# Shaping a minibinder for a tRNA methyltransferase

The binder covers an exposed strand edge and a neighbouring hydrophobic patch on tRNA (guanine(46)-N(7))-methyltransferase from an unclassified Spirochaetota bacterium. Every structure and outcome here comes from computation rather than measurement.

Target sequence: MEVEVGCGNGHFLAAYCADHPEVAYLGVELKSKRCLKAVQKIERRGLKRAFILQAAAEQVLEALPDSSVDRYHIYFPDPWPKARHRRRRFLRGENLAHLRRTLRPGGELAFATDFLDYFLQAKLLCILEPGLELLPAGPGRDIFISVYGEFLAKKGRTVHALAARRLGP

Starting binder, 76 residues: MRRRRRRVSFSLRFKIEAGDNVFEAYISGKSDPPDDDDEDDEIEEAADEFREFFKDVFPGARISSRIRVRRRRRRR

Predicted starting complex, target first:
């Protein structure tokens, strides 16, 4: 099973699951309008193994069993650029520990943002988390770019991406 | 047999109780008109697939559902 944290209107989910029909996929999204649009994309494309959960991502992570997730997709989470709001960022120590706990051994997470300061924070968190290893450039890191890289390049925005793998039990 | 019918839209809303957490989920689809037993089978298959998926995601979760079938405009 693969999980997308903050799947939005389901644009990535729909494209990825159409190209990977064998993957069981869970999209997590808090906003009901976004969930409904994602569900409509799933139905229109006939995606039989993709499902939407309307929830706060943190609540889902806490409820997921240990070693139950093959891959996390964390693309363009809310950046909260004002200093007083940065505690609202999804990717922080507590959530990363739950991401690591719920990944199977050898499972991976992929993260992408267009905010450099958030990317550097996320990179540091992954370096510091016991039992995670940052991955070099390659297929795991480049999944998001393969779907959206041209669109963001046309908008003149740079995408910063990383991937990490869970080491051991 | 001539059963050319416009398929109708349906949606299922699920409540998933996993320990102390309560989650909501949705599926949608199309089925034959409501007066057909095969139509009930399609909706029930979609609900069963959902339940199987989420029982793997949240072992021991209690899952309940509500169906909504879309209809033509109401007369006033």
């Amino acid at each position: 099973m693969e999980v997308e944290v903050g799947c939005g209107n389901g644009h990535f989910l729909a494209a990825y699951c159409a190209d990977h029909p064998e993957v069981a996929y869970l999209g997590v999204e808090l906003k009901s309008k976004r969930c409904l649009k994602a569900v409509q994309k799933i139905e229109r494309r006939g995606l039989k193994r993709a499902f939407i959960l309307q929830a706060a991502a943190e609540q889902v992570l806490e409820a997921l069993p240990d070693s139950s997730v093959d891959r996390y997709h964390i693309y363009f989470p809310d950046p909260w650029p004002k200093a007083r709001h940065r505690r609202r960022r999804f990717l922080r120590g507590e959530n990363l520990a739950h991401l690591r706990r719920t990944l199977r051994p050898g499972g991976e997470l992929a993260f992408a943002t267009d905010f450099l300061d958030y990317f550097l924070q996320a990179k540091l968190l992954c370096i510091l988390e016991p039992g995670l290893e940052l991955l070099p450039a390659g297929p795991g890191r480049d999944i998001f770019i393969s779907v959206y890289g041209e669109f963001l390049a046309k908008k003149g925005r740079t995408v910063h991406a990383l991937a990490a793998r869970r080491l051991g039990p | 047999m001539r059963r050319r019918r416009r398929r109708v839209s349906f949606s299922l809303r699920f409540k998933i109780e996993a320990g102390d957490n309560v989650f909501e989920a949705y599926i949608s689809g199309k089925s034959d008109p409501p007066d057909d037993d095969d139509e009930d089978d399609e909706i029930e298959e979609a609900a069963d697939e959902f339940r199987e998926f989420f029982k793997d995601v949240f072992p021991g979760a209690r899952i309940s559902s509500r169906i909504r079938v879309r209809r033509r405009r109401r007369r006033r």

The binder's second strand pairs with the target through a backbone hydrogen bond from binder E24 to target Q54. Four binder phenylalanines, F23, F53, F54 and F58, cover much of the patch, which includes target L26, F51, L53 and A63. Mutations always refer to the binder. Each variant is built from the running best, initially the starting design.

## 1. E24V, F58L and P59N

Binding-wise, this variant is predicted to be severely impaired. Originally, binder E24 pairs with target Q54, while binder loop residues F58 and P59 cover target L53, A63, L64 and P65. The variant has no reliable placement. Shrinking the aromatic side chain may matter, but the three effects cannot be separated.

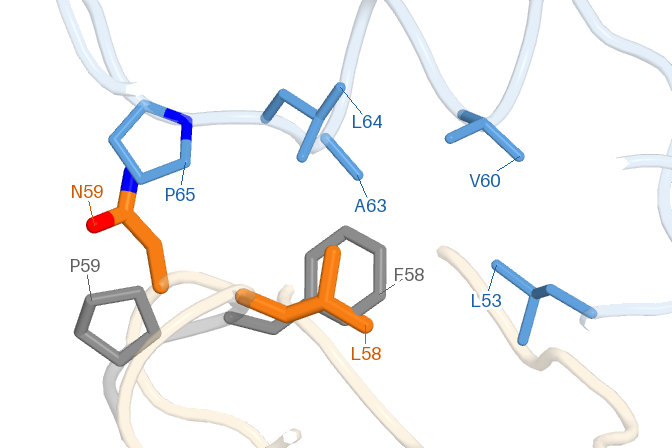
F58L and P59N near target L53, A63, L64 and P65, with old side chains gray, new ones orange and target residues blue. In every panel, a dashed line is a polar contact in that particular model; a bond that most other predictions lack is treated as absent in the text.

## 2. F53W

Relative to the running best, F53W is predicted to bind worse. This helix position keeps its contacts with target M1, L26 and F51 and adds target A24, but binder N21 loses its hydrogen bond to target Q59. The larger ring may shift the binder enough to disturb other contacts.

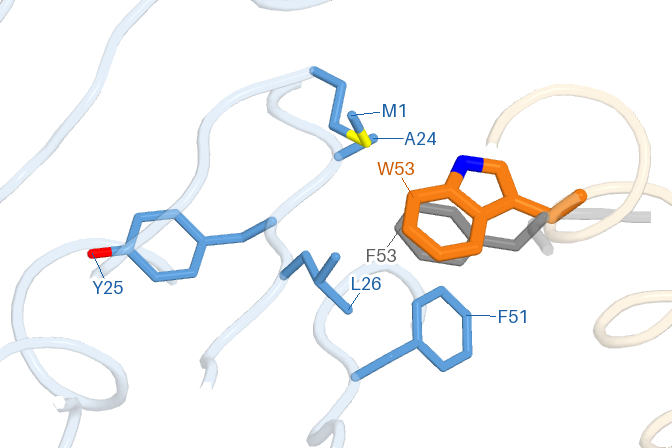
F53W beside target M1, A24, L26 and F51.

## 3. F58Y

With F58Y in place, the target is expected to be engaged far worse than by the running best. The original loop phenylalanine rests against target L53, A63 and L64; the variant cannot be placed with confidence. Tyrosine adds only a hydroxyl, which probably finds no partner among these nonpolar side chains.

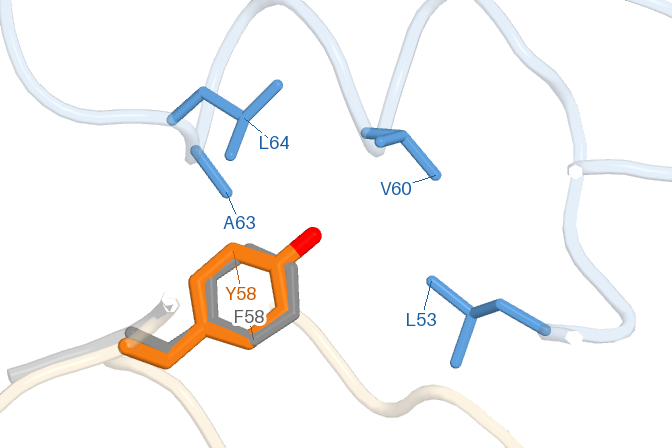
F58Y beside target L53, V60, A63 and L64.

## 4. F23Y

Binding-wise, the F23Y variant is greatly impaired in the prediction. Binder F23, on the second strand, nestles among target L53, A55, Q59, V60 and A63. Tyrosine leaves the bound arrangement uncertain, suggesting that this site lacks room or a hydrogen-bond partner for the hydroxyl.

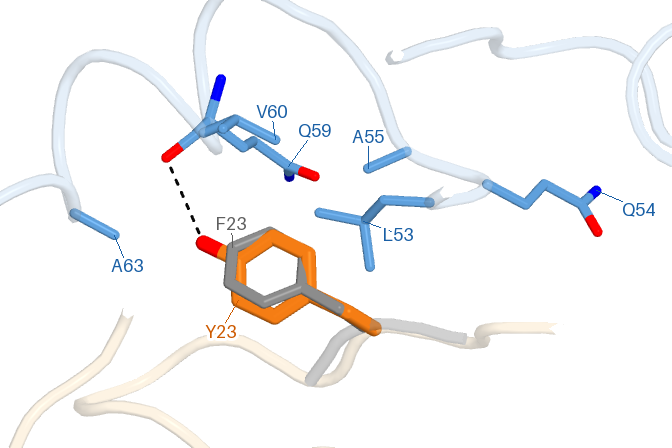
F23Y among target L53, A55, Q59, V60 and A63.

## 5. I16V, F23Y and A25V

Relative to the running best, this combination is predicted to bind far worse. Target L53 originally meets binder F23 and A25 and is grazed by binder I16 from the first strand. No dependable complex emerges. F23Y could explain this alone, so we learn little about either valine.

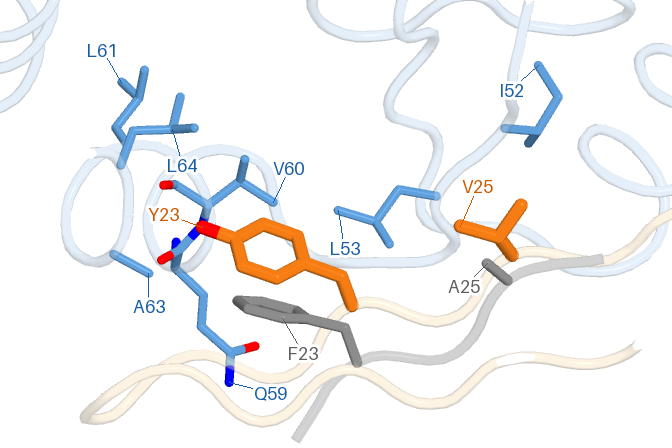
F23Y and A25V, overlaid on the earlier design's pose, near target L53, V60 and A63.

## 6. E24F, K30H and P59W

With these mutations in place, the target is engaged about as well as by the running best, according to the prediction. Binder F24 keeps the backbone bond to target Q54, which needs no particular side chain, and binder W59 still meets target P65. Binder H30 gains a hydrogen bond to target E43, while binder F53 loses target M1. The changes may offset one another, and none is kept.

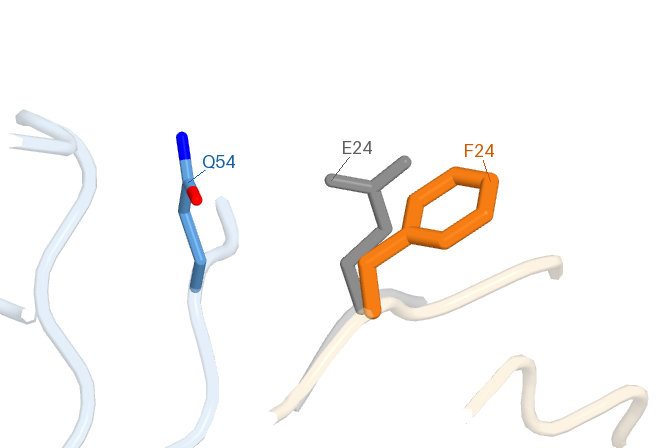
E24F beside target Q54.

## 7. F23Y, E49D and P59Q

In predicted binding, this variant is severely impaired. Beforehand, binder F23 sits by target L53 and V60, binder E49 skims target F51 from the helix, and binder P59 meets target P65. The new contacts cannot be assigned reliably. F23Y is again a sufficient explanation, though the others may contribute.

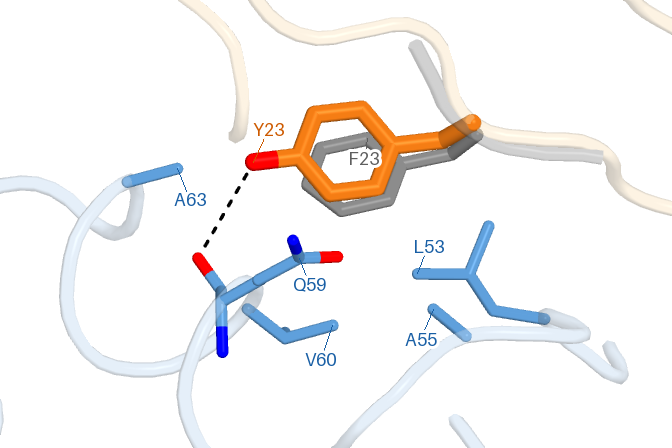
F23Y near target L53, A55, Q59, V60 and A63.

## 8. E24T, V57P and V69S

Relative to the running best, this variant is predicted to bind better. Binder T24 retains the backbone bond to target Q54, binder P57 retains contact with target M1, and position 69, on the binder's third strand, still has no lasting contact. Elsewhere, binder F53 gains target Y25 and binder R68 gains target L36.

Threonine suits strands, and proline may stiffen the loop after the helix, but no single mutation can be credited. All three carry forward into the new running best.

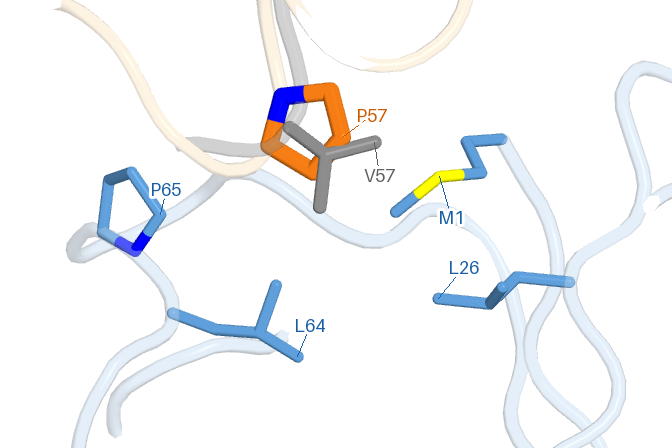
V57P near target M1, L26, L64 and P65.

## 9. N21W, E49D and P57V

With these mutations in place, predicted engagement roughly matches the running best. Binder N21, now only brushing target Q59 and A63, becomes a tryptophan that lies against target Q59 and hydrogen-bonds to target E62. Binder D49 stays peripheral and binder V57 keeps target M1, but binder F53 loses it. Gains and losses may cancel, and the variant is set aside.

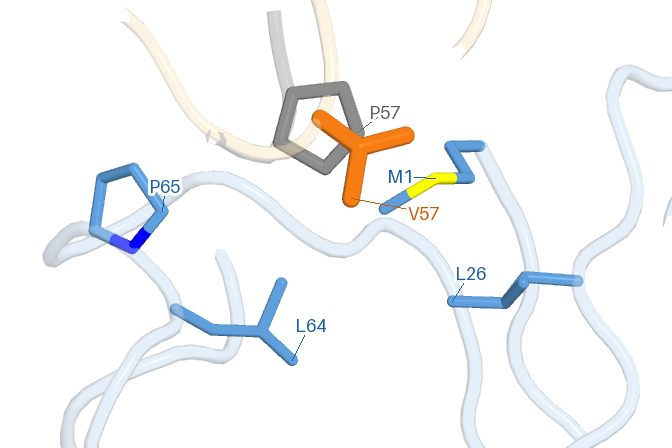
P57V near target M1, L26, L64 and P65.

## 10. P33A

Binding-wise, the P33A variant is predicted to be improved. Neither side chain at this loop position touches the target consistently, yet nearby binder S28 and K30 now both rest against target E43. Removing proline's backbone constraint may let the end of the second strand settle closer. P33A joins the running best.

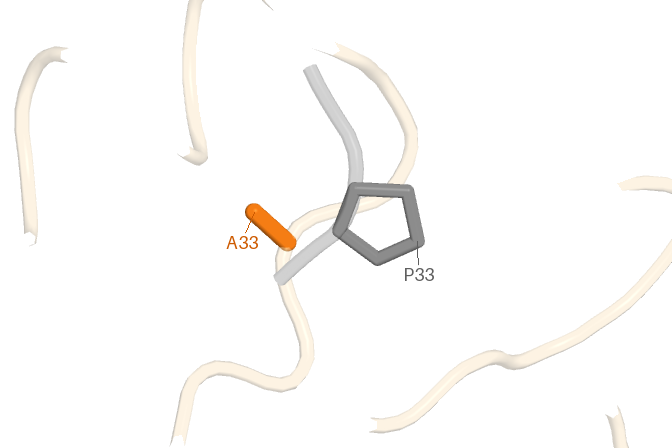
P33A, with no target residue close enough to be drawn.

## 11. S9K, N21W and F53W

Relative to the running best, this variant is expected to bind worse. Position 9, on the binder's first strand, remains without a steady contact. Binder W21 touches target Q59 but lacks asparagine's hydrogen bond, binder W53 adds target Y25, and binder A25 loses target L53. A new salt bridge from binder K30 to target E43 apparently cannot compensate. Given variant 2, F53W is a plausible contributor.

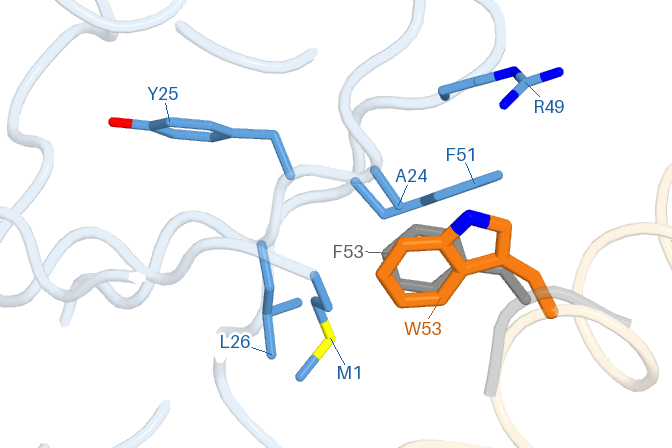
F53W near target M1, A24, Y25, L26 and F51.

## 12. F53W

With F53W alone in place, modelled engagement is far worse than for the running best. Binder F53 fits against target M1, A24, L26 and F51, whereas tryptophan yields no trustworthy placement. It has now lost by itself in two backgrounds, suggesting that the site prefers the smaller ring.

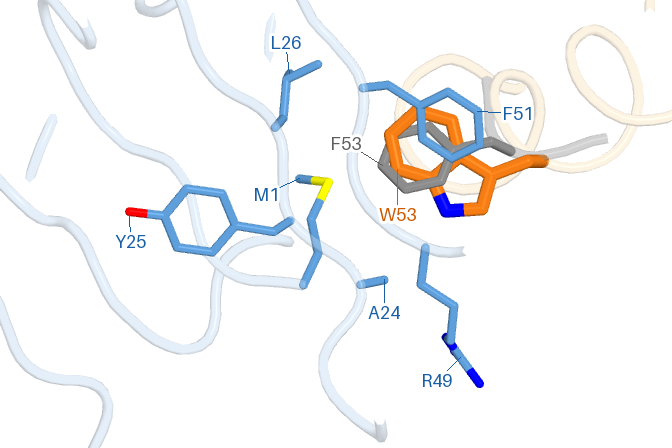
F53W among target M1, A24, L26, R49 and F51.

## 13. N21W, I27H and D35S

Binding-wise, this variant is computed to be greatly impaired. Binder W21 gives up the hydrogen bond to target Q59. On the second strand, binder H27 keeps target F51, adds target K48 and hydrogen-bonds to the backbone of target A50. Binder loop position 35 has no stable contact either way.

Other hydrogen bonds appear, but binder Y26, S28 and F58 lose target L36, E43 and L53, respectively. The interface seems to shift at the expense of useful packing.

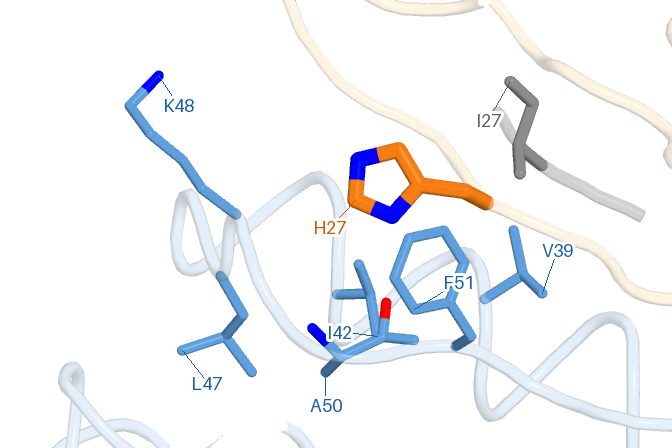
I27H near target K48, A50 and F51.

## 14. S28A

Relative to the running best, S28A is predicted to bind far worse. Both side chains at this second-strand position touch target E43, although binder F53 loses target L26 elsewhere. Serine's hydroxyl may suit the charged neighbour, but the contacts do not explain so large a decline.

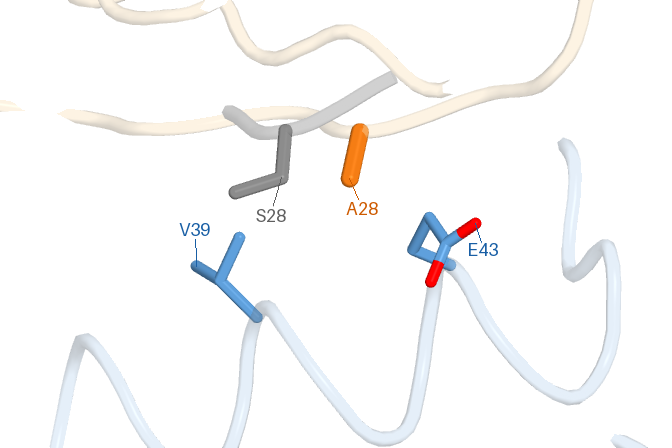
S28A beside target V39 and E43.

## 15. A25R, E49D and F53W

With these mutations in place, the target is predicted to be engaged far worse than by the running best. Binder A25 previously meets target L53, while binder F53 and, faintly, E49 meet target F51. No convincing complex results. Arginine seems ill-suited to a small nonpolar site, but F53W alone causes a comparable decline.

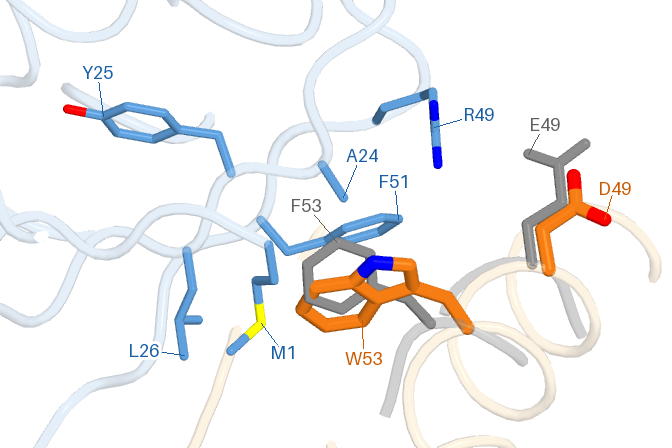
F53W and E49D, overlaid on the earlier design's pose, near target M1, L26, R49 and F51.

## 16. S9K, N21W and P57V

In predicted binding, this variant is essentially unchanged. Binder K9 makes no lasting contact, binder W21 trades the hydrogen bond to target Q59 for packing that extends to target E62, and binder V57 keeps target M1. Binder I27 loses target F51, and binder F53 loses target M1 and A24. The tryptophan may offset those losses; the running best stays.

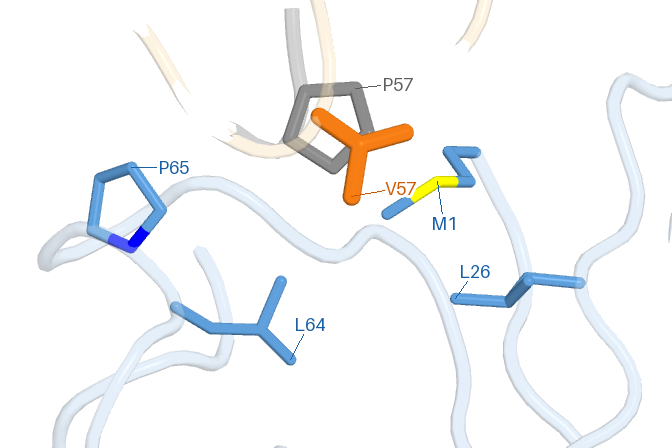
P57V beside target M1, L26, L64 and P65.

## 17. S9K

Relative to the running best, S9K is expected to bind about the same. Neither serine nor lysine contacts the target steadily. Binder K30 gains a salt bridge to target E43, perhaps worth little because water competes for both charges. The mutation is not kept.

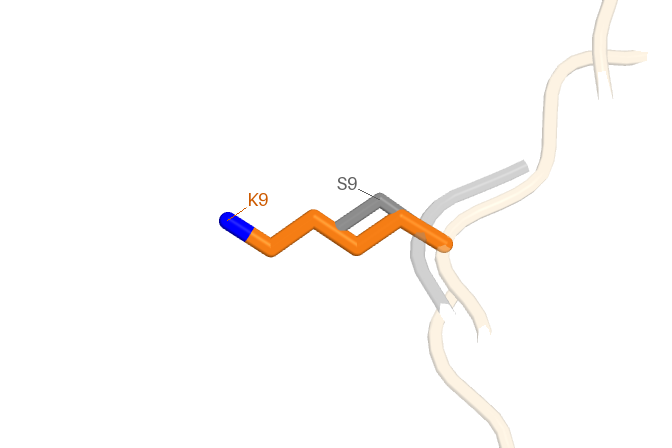
S9K, with no target residue near enough to show.

## 18. F23Y, I27W and D56E

With these mutations in place, computed engagement is far worse than for the running best. Binder Y23 keeps target L53 and A55 but loses target Q59, V60 and A63. Binder W27 keeps target F51 and adds a hydrogen bond to the backbone of target L47, while binder helix position 56 still only grazes target P65. Binder F54 and F58 each lose a hydrophobic contact. This fits a hydroxyl displacing the ring at position 23, though I27W may contribute.

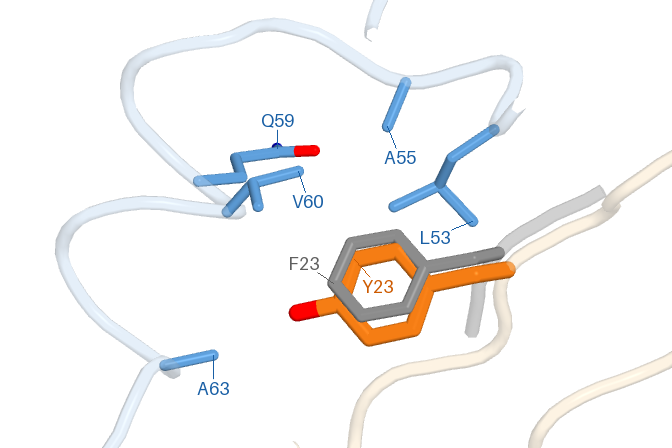
F23Y beside target L53, A55, Q59, V60 and A63.

## The overall best design

Variant 10 is the overall best. It carries E24T, P33A, V57P and V69S and is predicted to bind far better than the start, with a confidently modelled interface.

Its sequence: MRRRRRRVSFSLRFKIEAGDNVFTAYISGKSDAPDDDDEDDEIEEAADEFREFFKDPFPGARISSRIRSRRRRRRR

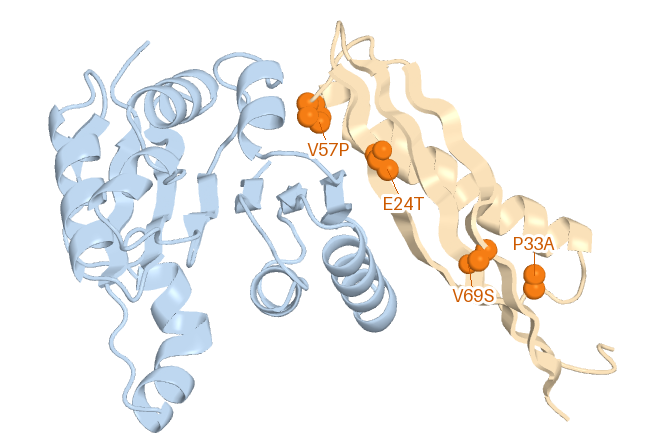
The whole final complex, with the target pale blue, the binder pale orange and side chains that differ from the start as orange spheres.

## What this target wants from a binder

The predictions favor a phenylalanine-rich core. Binder F23 and F58 cover the region around target L53 and A63, while binder F53 and F54 cover target L26 and F51. Nonpolar binder A25, I27 and F50 complete the patch, although none is tested alone. Avoid tyrosine at binder positions 23 and 58 and tryptophan at 53.

Along the second strand, the predictions favor backbone pairing between binder position 24 and target Q54, which survives with glutamate, phenylalanine or threonine. Binder N21 and Y26 supply hydrogen bonds to target Q59 and Q54, and binder position 28, facing target E43, is better as serine than alanine.

The predicted gains come from outside the aromatic core: alanine at binder position 33, and binder T24, P57 and S69 as a group. Extra bulk or an added polar contact does not reliably help, so preserve the core's fit and adjust the strands and loops that present it.